Q: Which surface of the target, a thiol methyltransferase 1-like protein from Zetaproteobacteria, does this 64-residue minibinder cover?

Target: MTVWEERYQRGETGWDRGGVSPALTQLVDHLHLEARVLIPGCGRGHEVIELARLGFRVTAIDIAPSAIAHLSQQLEQEDLDAELVNGDLFAYAPDHCFDAVYEQTCLCAIEPEQRADYEQRLHGWLKPEGVLYALFMQTGIRGGPPFHCDLLMMRELFDASRWQWPEETGAVLVPHKNGRFELGHMLRRTGR

Starting binder: MTKEEQYKKVNKGYKKFLKLLIKMVKKGEVSPKEGQNILRQMIAFRRQLAEEIENGEYTGKDYW

Structure prediction before any mutation:
């Protein structure tokens, strides 16, 4: 918090330091005005705040009450609206579908054995032709969390009968500590 | 942390990234063309970090 606040106060530039992330920008460029966006595992909620500022209808879910409380305070401070859900994403059953899901933190945090169930939920949360913006964590090591998201395994998980992957080039790089990084891909829901 | 130490930390992160990217291309996780796209983005990010180091703005807390 302190280091983050100091950098923000200095007006530092960069996609990670007061500017819109290239990953979030790619998603936003795809969306219509007032699109419904779900952010599972929202954590500190930077993306929730940015999307709410832009006028999107954001739903954020996190199991940690402190994450939800922190985000609620930030939204109130800026007079912004978003739907906040404190709960288990595996129990989340909304009565409507979303135009997009922004997935950054959950896929690499859950046990690999839960990935199939999570894929089914992601697919079901989206409208037909809705998009999953997935940031696939690349750790290069066994074990976790965070667990390495092997892209061959991700293409098997997000199977072509249910998802359309982007053209050959188009991944967005998001660097992380210790040489780790995420690769952002916008997958379109297909099938039923 | 001195500028020299900051550059060493950035270079260490870059070496880890590059090793993993090469492995991913060899394994077929990404095509050679997509690997070049990812590498280009990392080179731009490294340039941004170098600017931060020279301007006294590099923290190294959230990434390399």
């Amino acid at each position: 918090m302190t280091v983050w606040e100091e950098r923000y106060q200095r007006g530092e530039t960069g996609w990670d330091r007061g500017g819109v992330s290239p990953a979030l920008t790619q998603l936003v460029d795809h969306l219509h005005l007032e699109a419904r966006v779900l952010i599972p595992g929202c954590g500190r909620g930077h993306e929730v705040i940015e999307l709410a500022r832009l006028g999107f209808r954001v739903t954020a879910i996190d199991i940690a009450p402190s994450a939800i409380a922190h985000l609620s305070q930030q939204l109130e401070q800026e007079d912004l609206d978003a739907e906040l859900v404190n709960g288990d994403l595996f129990a989340y059953a909304p009565d409507h579908c979303f135009d997009a899901v922004y997935e950054q933190t959950c896929l690499c945090a859950i046990e690999p054995e839960q990935r199939a169930d999570y894929e089914q939920r992601l697919h079901g949360w989206l409208k037909p032709e809705g998009v999953l913006y997935a940031l696939f964590m690349q750790t290069g090591i066994r074990g976790g969390p965070p667990f390495h998201c092997d892209l061959l395994m991700m293409r098997e998980l997000f199977d072509a009968s249910r998802w359309q992957w982007p053209e050959e080039t188009g991944a967005v790089l998001v660097p992380h500590k210790n040489g780790r990084f995420e690769l952002g891909h916008m997958l379109r829901r297909t099938g039923r | 942390m001195t500028k020299e130490e900051q550059y060493k930390k950035v270079n260490k992160g870059y070496k880890k990234f590059l090793k993993l990217l090469i492995k991913m291309v060899k394994k077929g996780e990404v095509s050679p063309k997509e690997g070049q796209n990812i590498l280009r983005q990392m080179i731009a990010f490294r340039r941004q970090l170098a600017e931060e180091i020279e301007n006294g703005e590099y923290t190294g807390k959230d990434y390399w």

A: Its two helices and tail cover mainly the target's strands and loops from Glu168 to Leu183, plus patches around Arg17, Gln138 and Leu151. All structures and binding effects here are a model's predictions, with nothing measured.

Q: What does Lys33Glu+Met42Ala do in the binder's second helix?

A: Lys33 lies against target Glu168 and Thr169, and Met42 against target Leu173 and Pro175. The pair is predicted to bind more weakly, so the start remains the working design. No reliable pose emerges. Charge repulsion or lost packing could contribute, but neither swap is isolated.

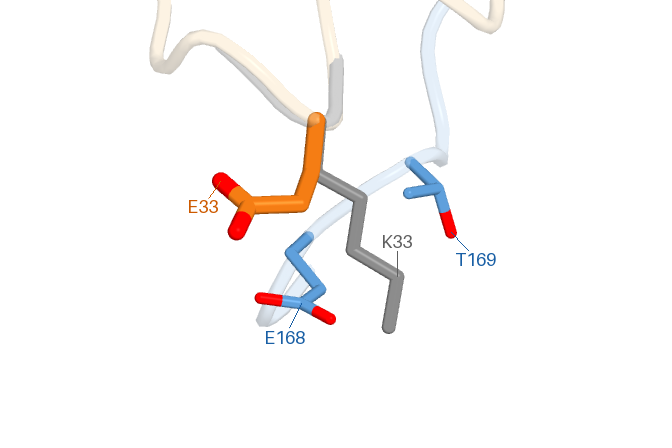
Lys33Glu, with the old side chain gray, the new one orange, and target Glu168 and Thr169 blue. These views use one predicted model apiece and draw its polar contacts as dashes; a bond that most other predictions lack is treated as absent in the text.

Q: And Phe45Tyr, further along that helix?

A: Phe45 rests on target Trp15 and Pro175. The swap is predicted to be advantageous and is kept. Tyrosine retains Pro175 and trades Trp15 for a hydrogen bond to target Arg17, which may explain the benefit in this setting.

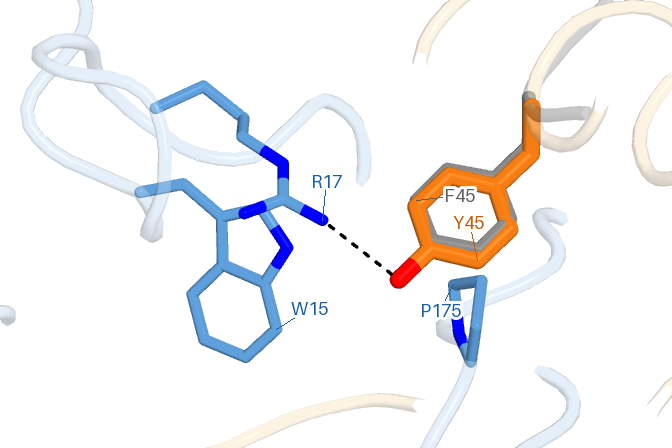
Phe45Tyr beside target Trp15, Arg17 and Pro175.

Q: How does Leu20Met+Lys61Ile fare?

A: Leu20, in the first helix, contacts target Gln138, Gly140 and Phe181; the tail's Lys61 grazes target Lys177. Superior by the score, this becomes the working design. Met20 keeps Gly140 and Phe181, while Ile61 still only grazes Lys177. Binder Trp64 gains target Cys108, Met137 and Pro146, so a better-seated tail may be responsible, though neither swap can be credited alone.

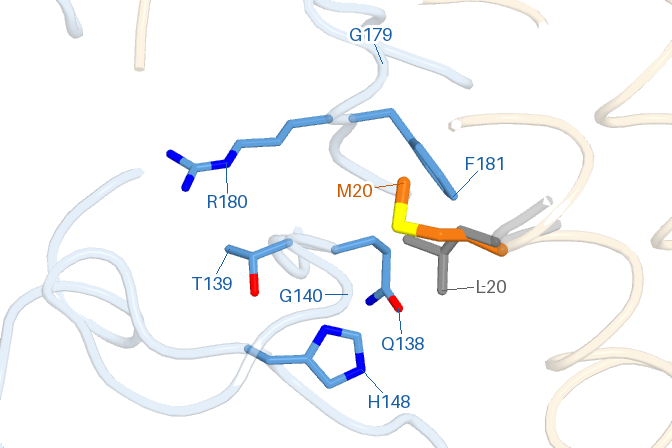
Leu20Met amid target residues including Gln138, Gly140 and Phe181.

Q: What about Glu52Arg in the second helix?

A: Glu52 just brushes target Lys177. The charge reversal is predicted to be tolerated but is not kept. Arg52 finds no lasting partner, and the binder shifts, losing Trp64's recent gains while adding packing through Met20 and Tyr63. These changes may cancel.

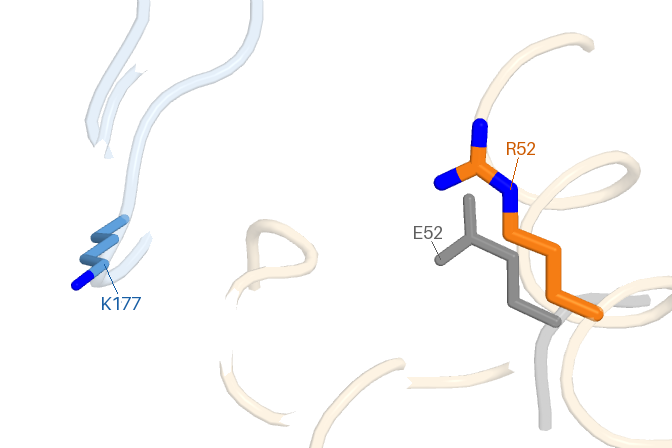
Glu52Arg near target Lys177.

Q: And the loop swaps Glu29Ala+Tyr58Lys?

A: Glu29 touches target Leu151 and Leu152 and hydrogen-bonds to the former's backbone, but sits near the like-charged target Asp150. Tyr58 leans on target Lys177. The design is level by the score and set aside. Both positions largely disengage, and the binder shifts. Relief of repulsion might offset the lost contacts.

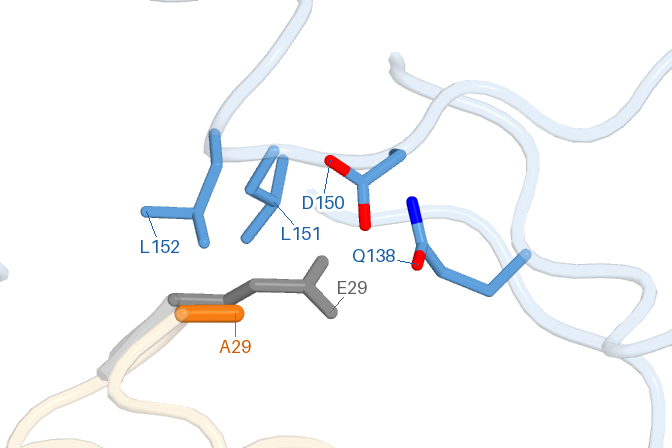
Glu29Ala with target Gln138, Asp150, Leu151 and Leu152.

Q: What happens with Gln41Met?

A: From the second helix, Gln41 hydrogen-bonds to the target backbone at Ala171 and Leu173, and lies against Val172 and Leu173. This design is predicted to bind far more weakly, so glutamine stays. There is no dependable pose to inspect, but methionine lacks the amide that probably anchors the helix to this exposed backbone.

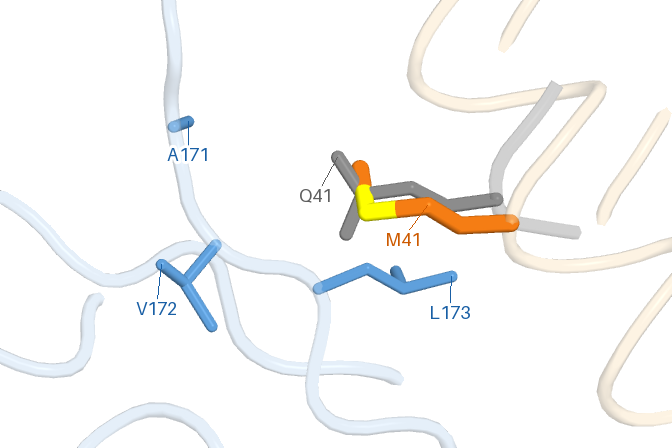
Gln41Met beside target Ala171, Val172 and Leu173.

Q: And Arg46Phe, in the same helix?

A: Arg46 has no stable contact with the target. The design is predicted to bind more tightly and is carried forward. Phe46 has none either, but binder Thr59 gains a hydrogen bond to target Lys177, and Trp64 exchanges packing against target Met137 and His176 for Gly14 and Ala109. The effect seems indirect; local contacts do not explain it.

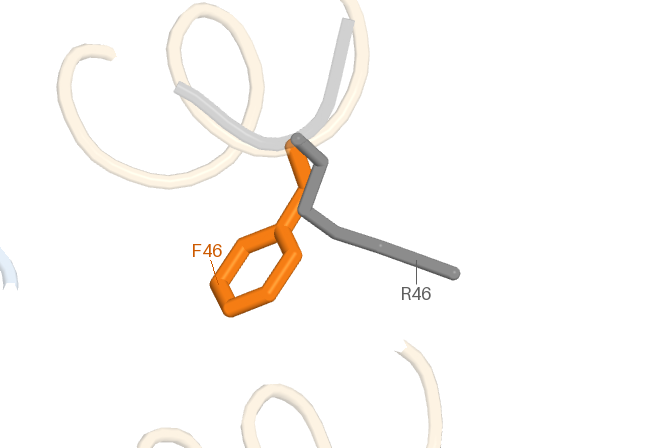
Arg46Phe, with no target residue near enough to draw.

Q: What comes of Met42Ala+Thr59Asp?

A: Met42 now contacts target Leu173, Pro175 and Phe181, while the tail's Thr59 bonds to Lys177. Predicted to be advantageous, the pair joins the working design. Asp59 forms a salt bridge with that lysine. Ala42 scarcely reaches Leu173, but binder Phe17 and Ile38 now meet it, perhaps compensating for the smaller side chain. Each swap's share is unknown.

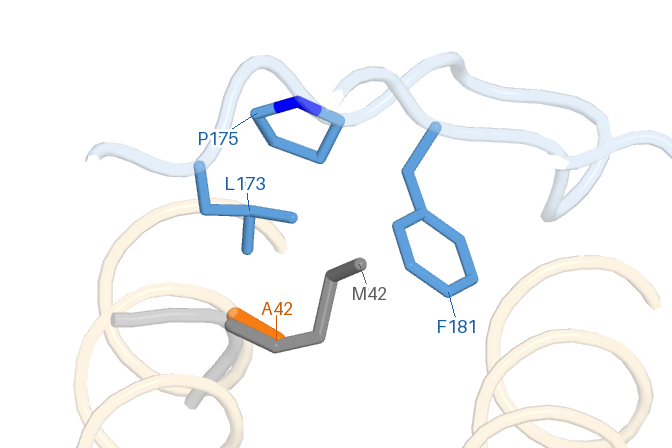
Met42Ala with target Leu173, Pro175 and Phe181.

Q: What about the reversion Tyr45Phe?

A: Tyr45 now lies along target Pro175, His176 and Lys177, hydrogen-bonding to the lysine's backbone. Predicted binding is about unchanged, and tyrosine stays. Phenylalanine preserves the packing without the bond, suggesting that the hydroxyl matters little at this stage.

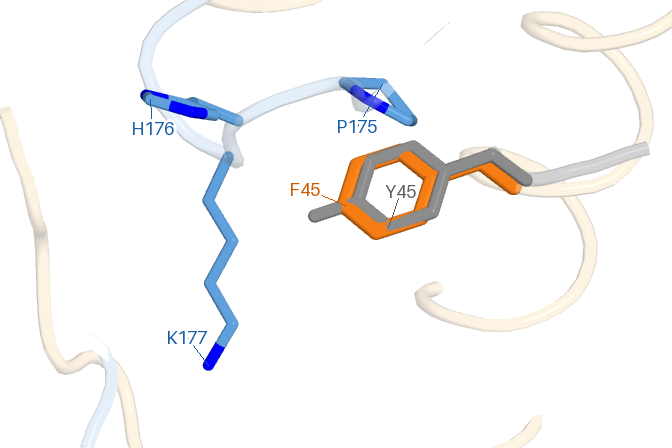
Tyr45Phe against target Pro175, His176 and Lys177.

Q: And Gly13Ser in the first helix?

A: Gly13 skims the target loop at Lys177, Asn178 and Gly179. Serine is predicted to be tolerated, without being adopted. It bonds to Lys177's backbone and touches Asn178, but binder Phe17 and Tyr45 lose packing against that loop, possibly an even trade.

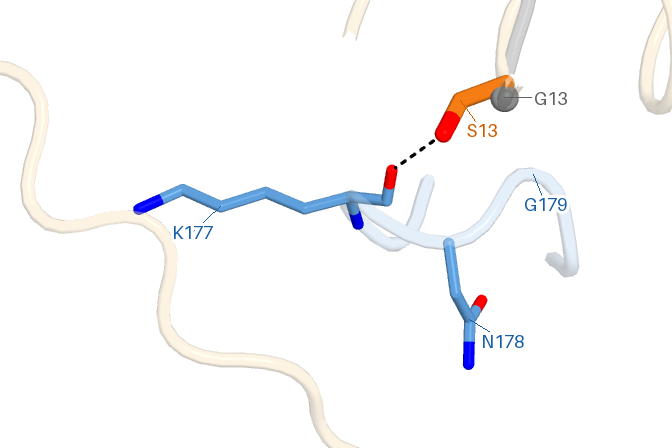
Gly13Ser near target Lys177, Asn178 and Gly179.

Q: How does Tyr45Gly fare?

A: Tyr45's ring covers target Pro175 through Lys177. The design is inferior by the score and is dropped. Glycine makes no lasting contact, so the missing ring is a likely cause; glycine may also loosen the helix.

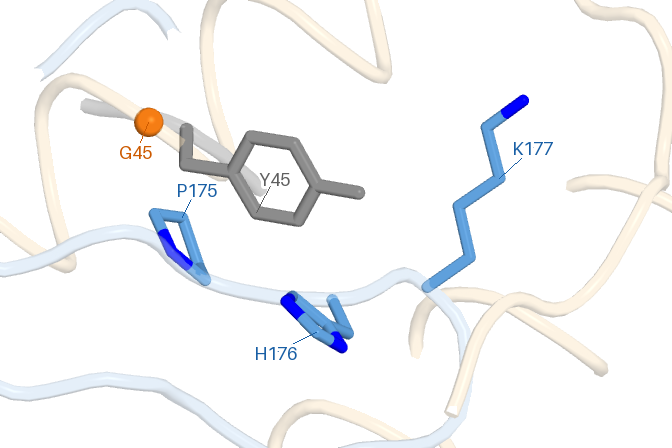
Tyr45Gly with target Pro175, His176 and Lys177.

Q: And Asp59Asn in the tail?

A: Asp59 makes the salt bridge to target Lys177. The designs are comparable by the score, and aspartate remains. Asparagine hydrogen-bonds to the same lysine, so a neutral polar partner appears sufficient.

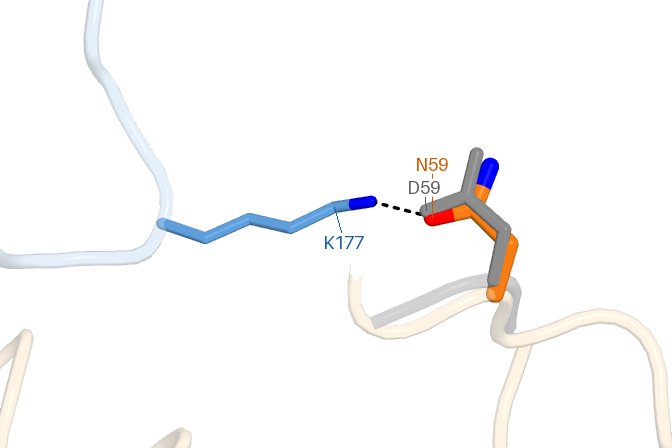
Asp59Asn beside target Lys177.

Q: What does Gly13Lys do?

A: Gly13 lightly touches target Lys177 through Gly179. The swap is predicted to be damaging, so glycine stays. Lysine packs along that loop and bonds to its backbone, yet binder Lys16 and Phe17 lose target Gly179, and Met20 loses target Gly140. Being longer than serine, it may crowd its neighbours away.

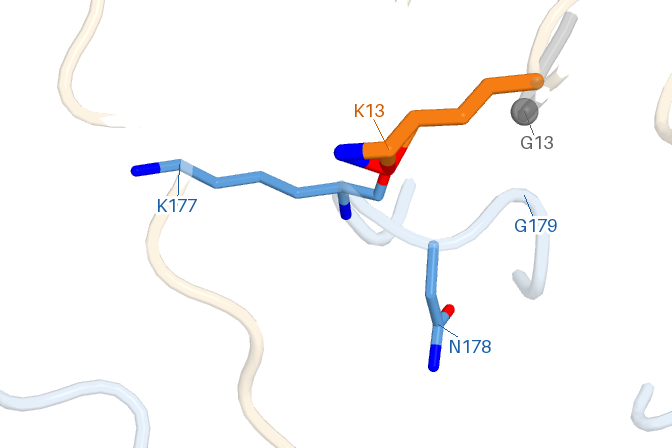
Gly13Lys near target Lys177, Asn178 and Gly179.

Q: And Leu49Lys in the second helix?

A: Leu49 rests against target Lys177. This design is predicted to bind more weakly and is discarded. Lys49 holds no steady contact, and binder Tyr45 loses target His176 and its bond to Lys177. Leucine probably suits the target lysine's hydrocarbon stem, whereas another positive charge may repel it.

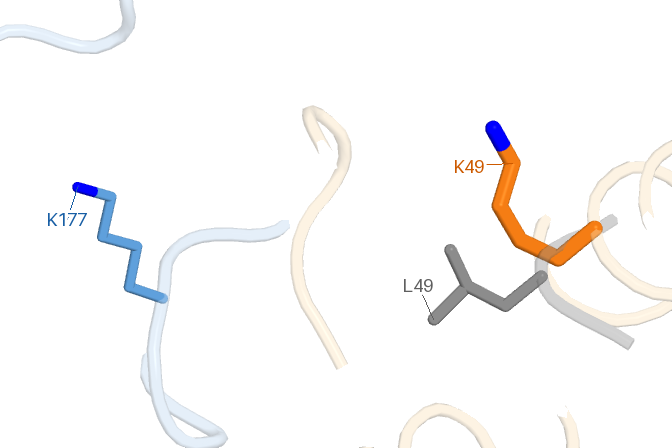
Leu49Lys beside target Lys177.

Q: What about Lys27Gly+Tyr45Met?

A: Lys27, in the first helix, forms a salt bridge with target Asp150; Tyr45 covers target Pro175 through Lys177. The pair is far inferior by the score and is not kept. Gly27 only brushes target Leu152, and Met45 contacts target Leu173 and Pro175. The binder shifts, taking its Leu49 and Tyr58 off Lys177. Both ring loss and a more flexible helix could contribute.

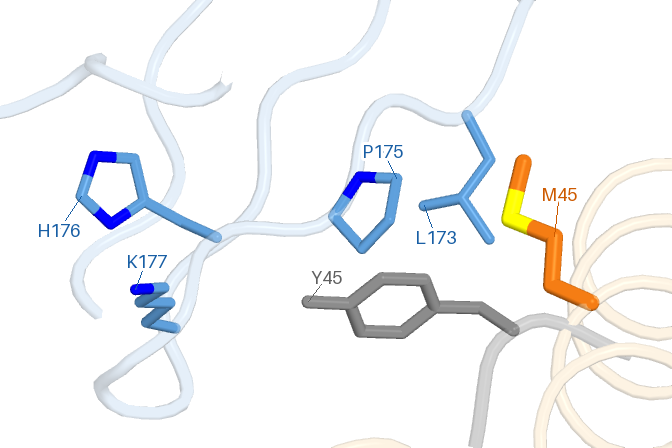
Tyr45Met with target Leu173, Pro175, His176 and Lys177.

Q: And Lys27Asn+Gln48Glu?

A: Lys27 pairs with target Asp150, while Gln48, in the second helix, has no regular partner. The swaps are predicted to be tolerated, leaving the working design unchanged. Asn27 merely grazes target Leu152 and Glu48 stays unengaged, so the salt bridge looks dispensable.

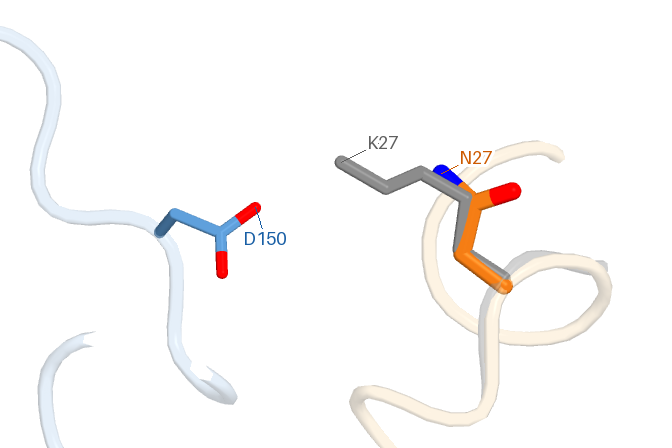
Lys27Asn near target Asp150.

Q: Which design is best overall?

A: The one carrying Leu20Met+Met42Ala+Phe45Tyr+Arg46Phe+Thr59Asp+Lys61Ile. It is predicted to bind far more tightly than the start, with a confidently modelled interface.

Its sequence: MTKEEQYKKVNKGYKKFLKMLIKMVKKGEVSPKEGQNILRQAIAYFRQLAEEIENGEYDGIDYW

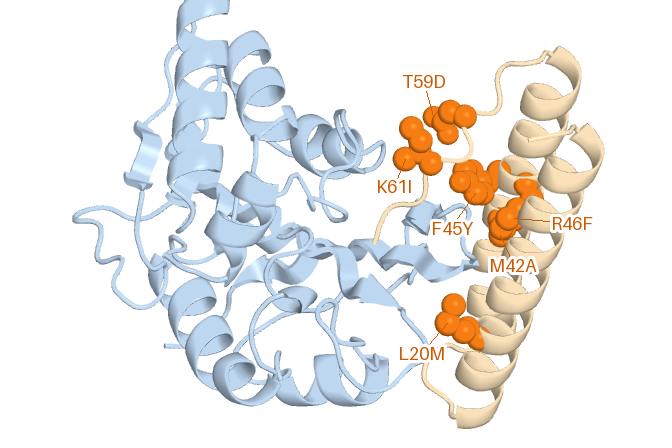
The final complex, with the target pale blue, the binder pale orange and changed side chains as orange spheres.

Q: What does this target want from a binder?

A: The predictions favor an amide at binder position 41, bonding to the target backbone at Ala171 and Leu173. Nearby, hydrophobic binder residues Phe17, Met20, Met24 and Ile38 together cover target Leu151, Leu173, Phe181 and Leu183.

Around target Pro175 to Lys177, they favor a binder with an aromatic ring at 45, a nonpolar side chain at 49 and a hydrogen-bond acceptor, charged or neutral, at 59. The tail's Tyr63 lies on target Asp16 and Arg17, and its Trp64 nestles among target Trp4, Trp15, Cys108 and Pro146, though no swap tests either. Phenylalanine is preferred to arginine at binder position 46, apparently indirectly.

The predictions argue against methionine at binder position 41, removing the ring at 45, and lysine at 49 or at 13, where a small residue seems to fit better.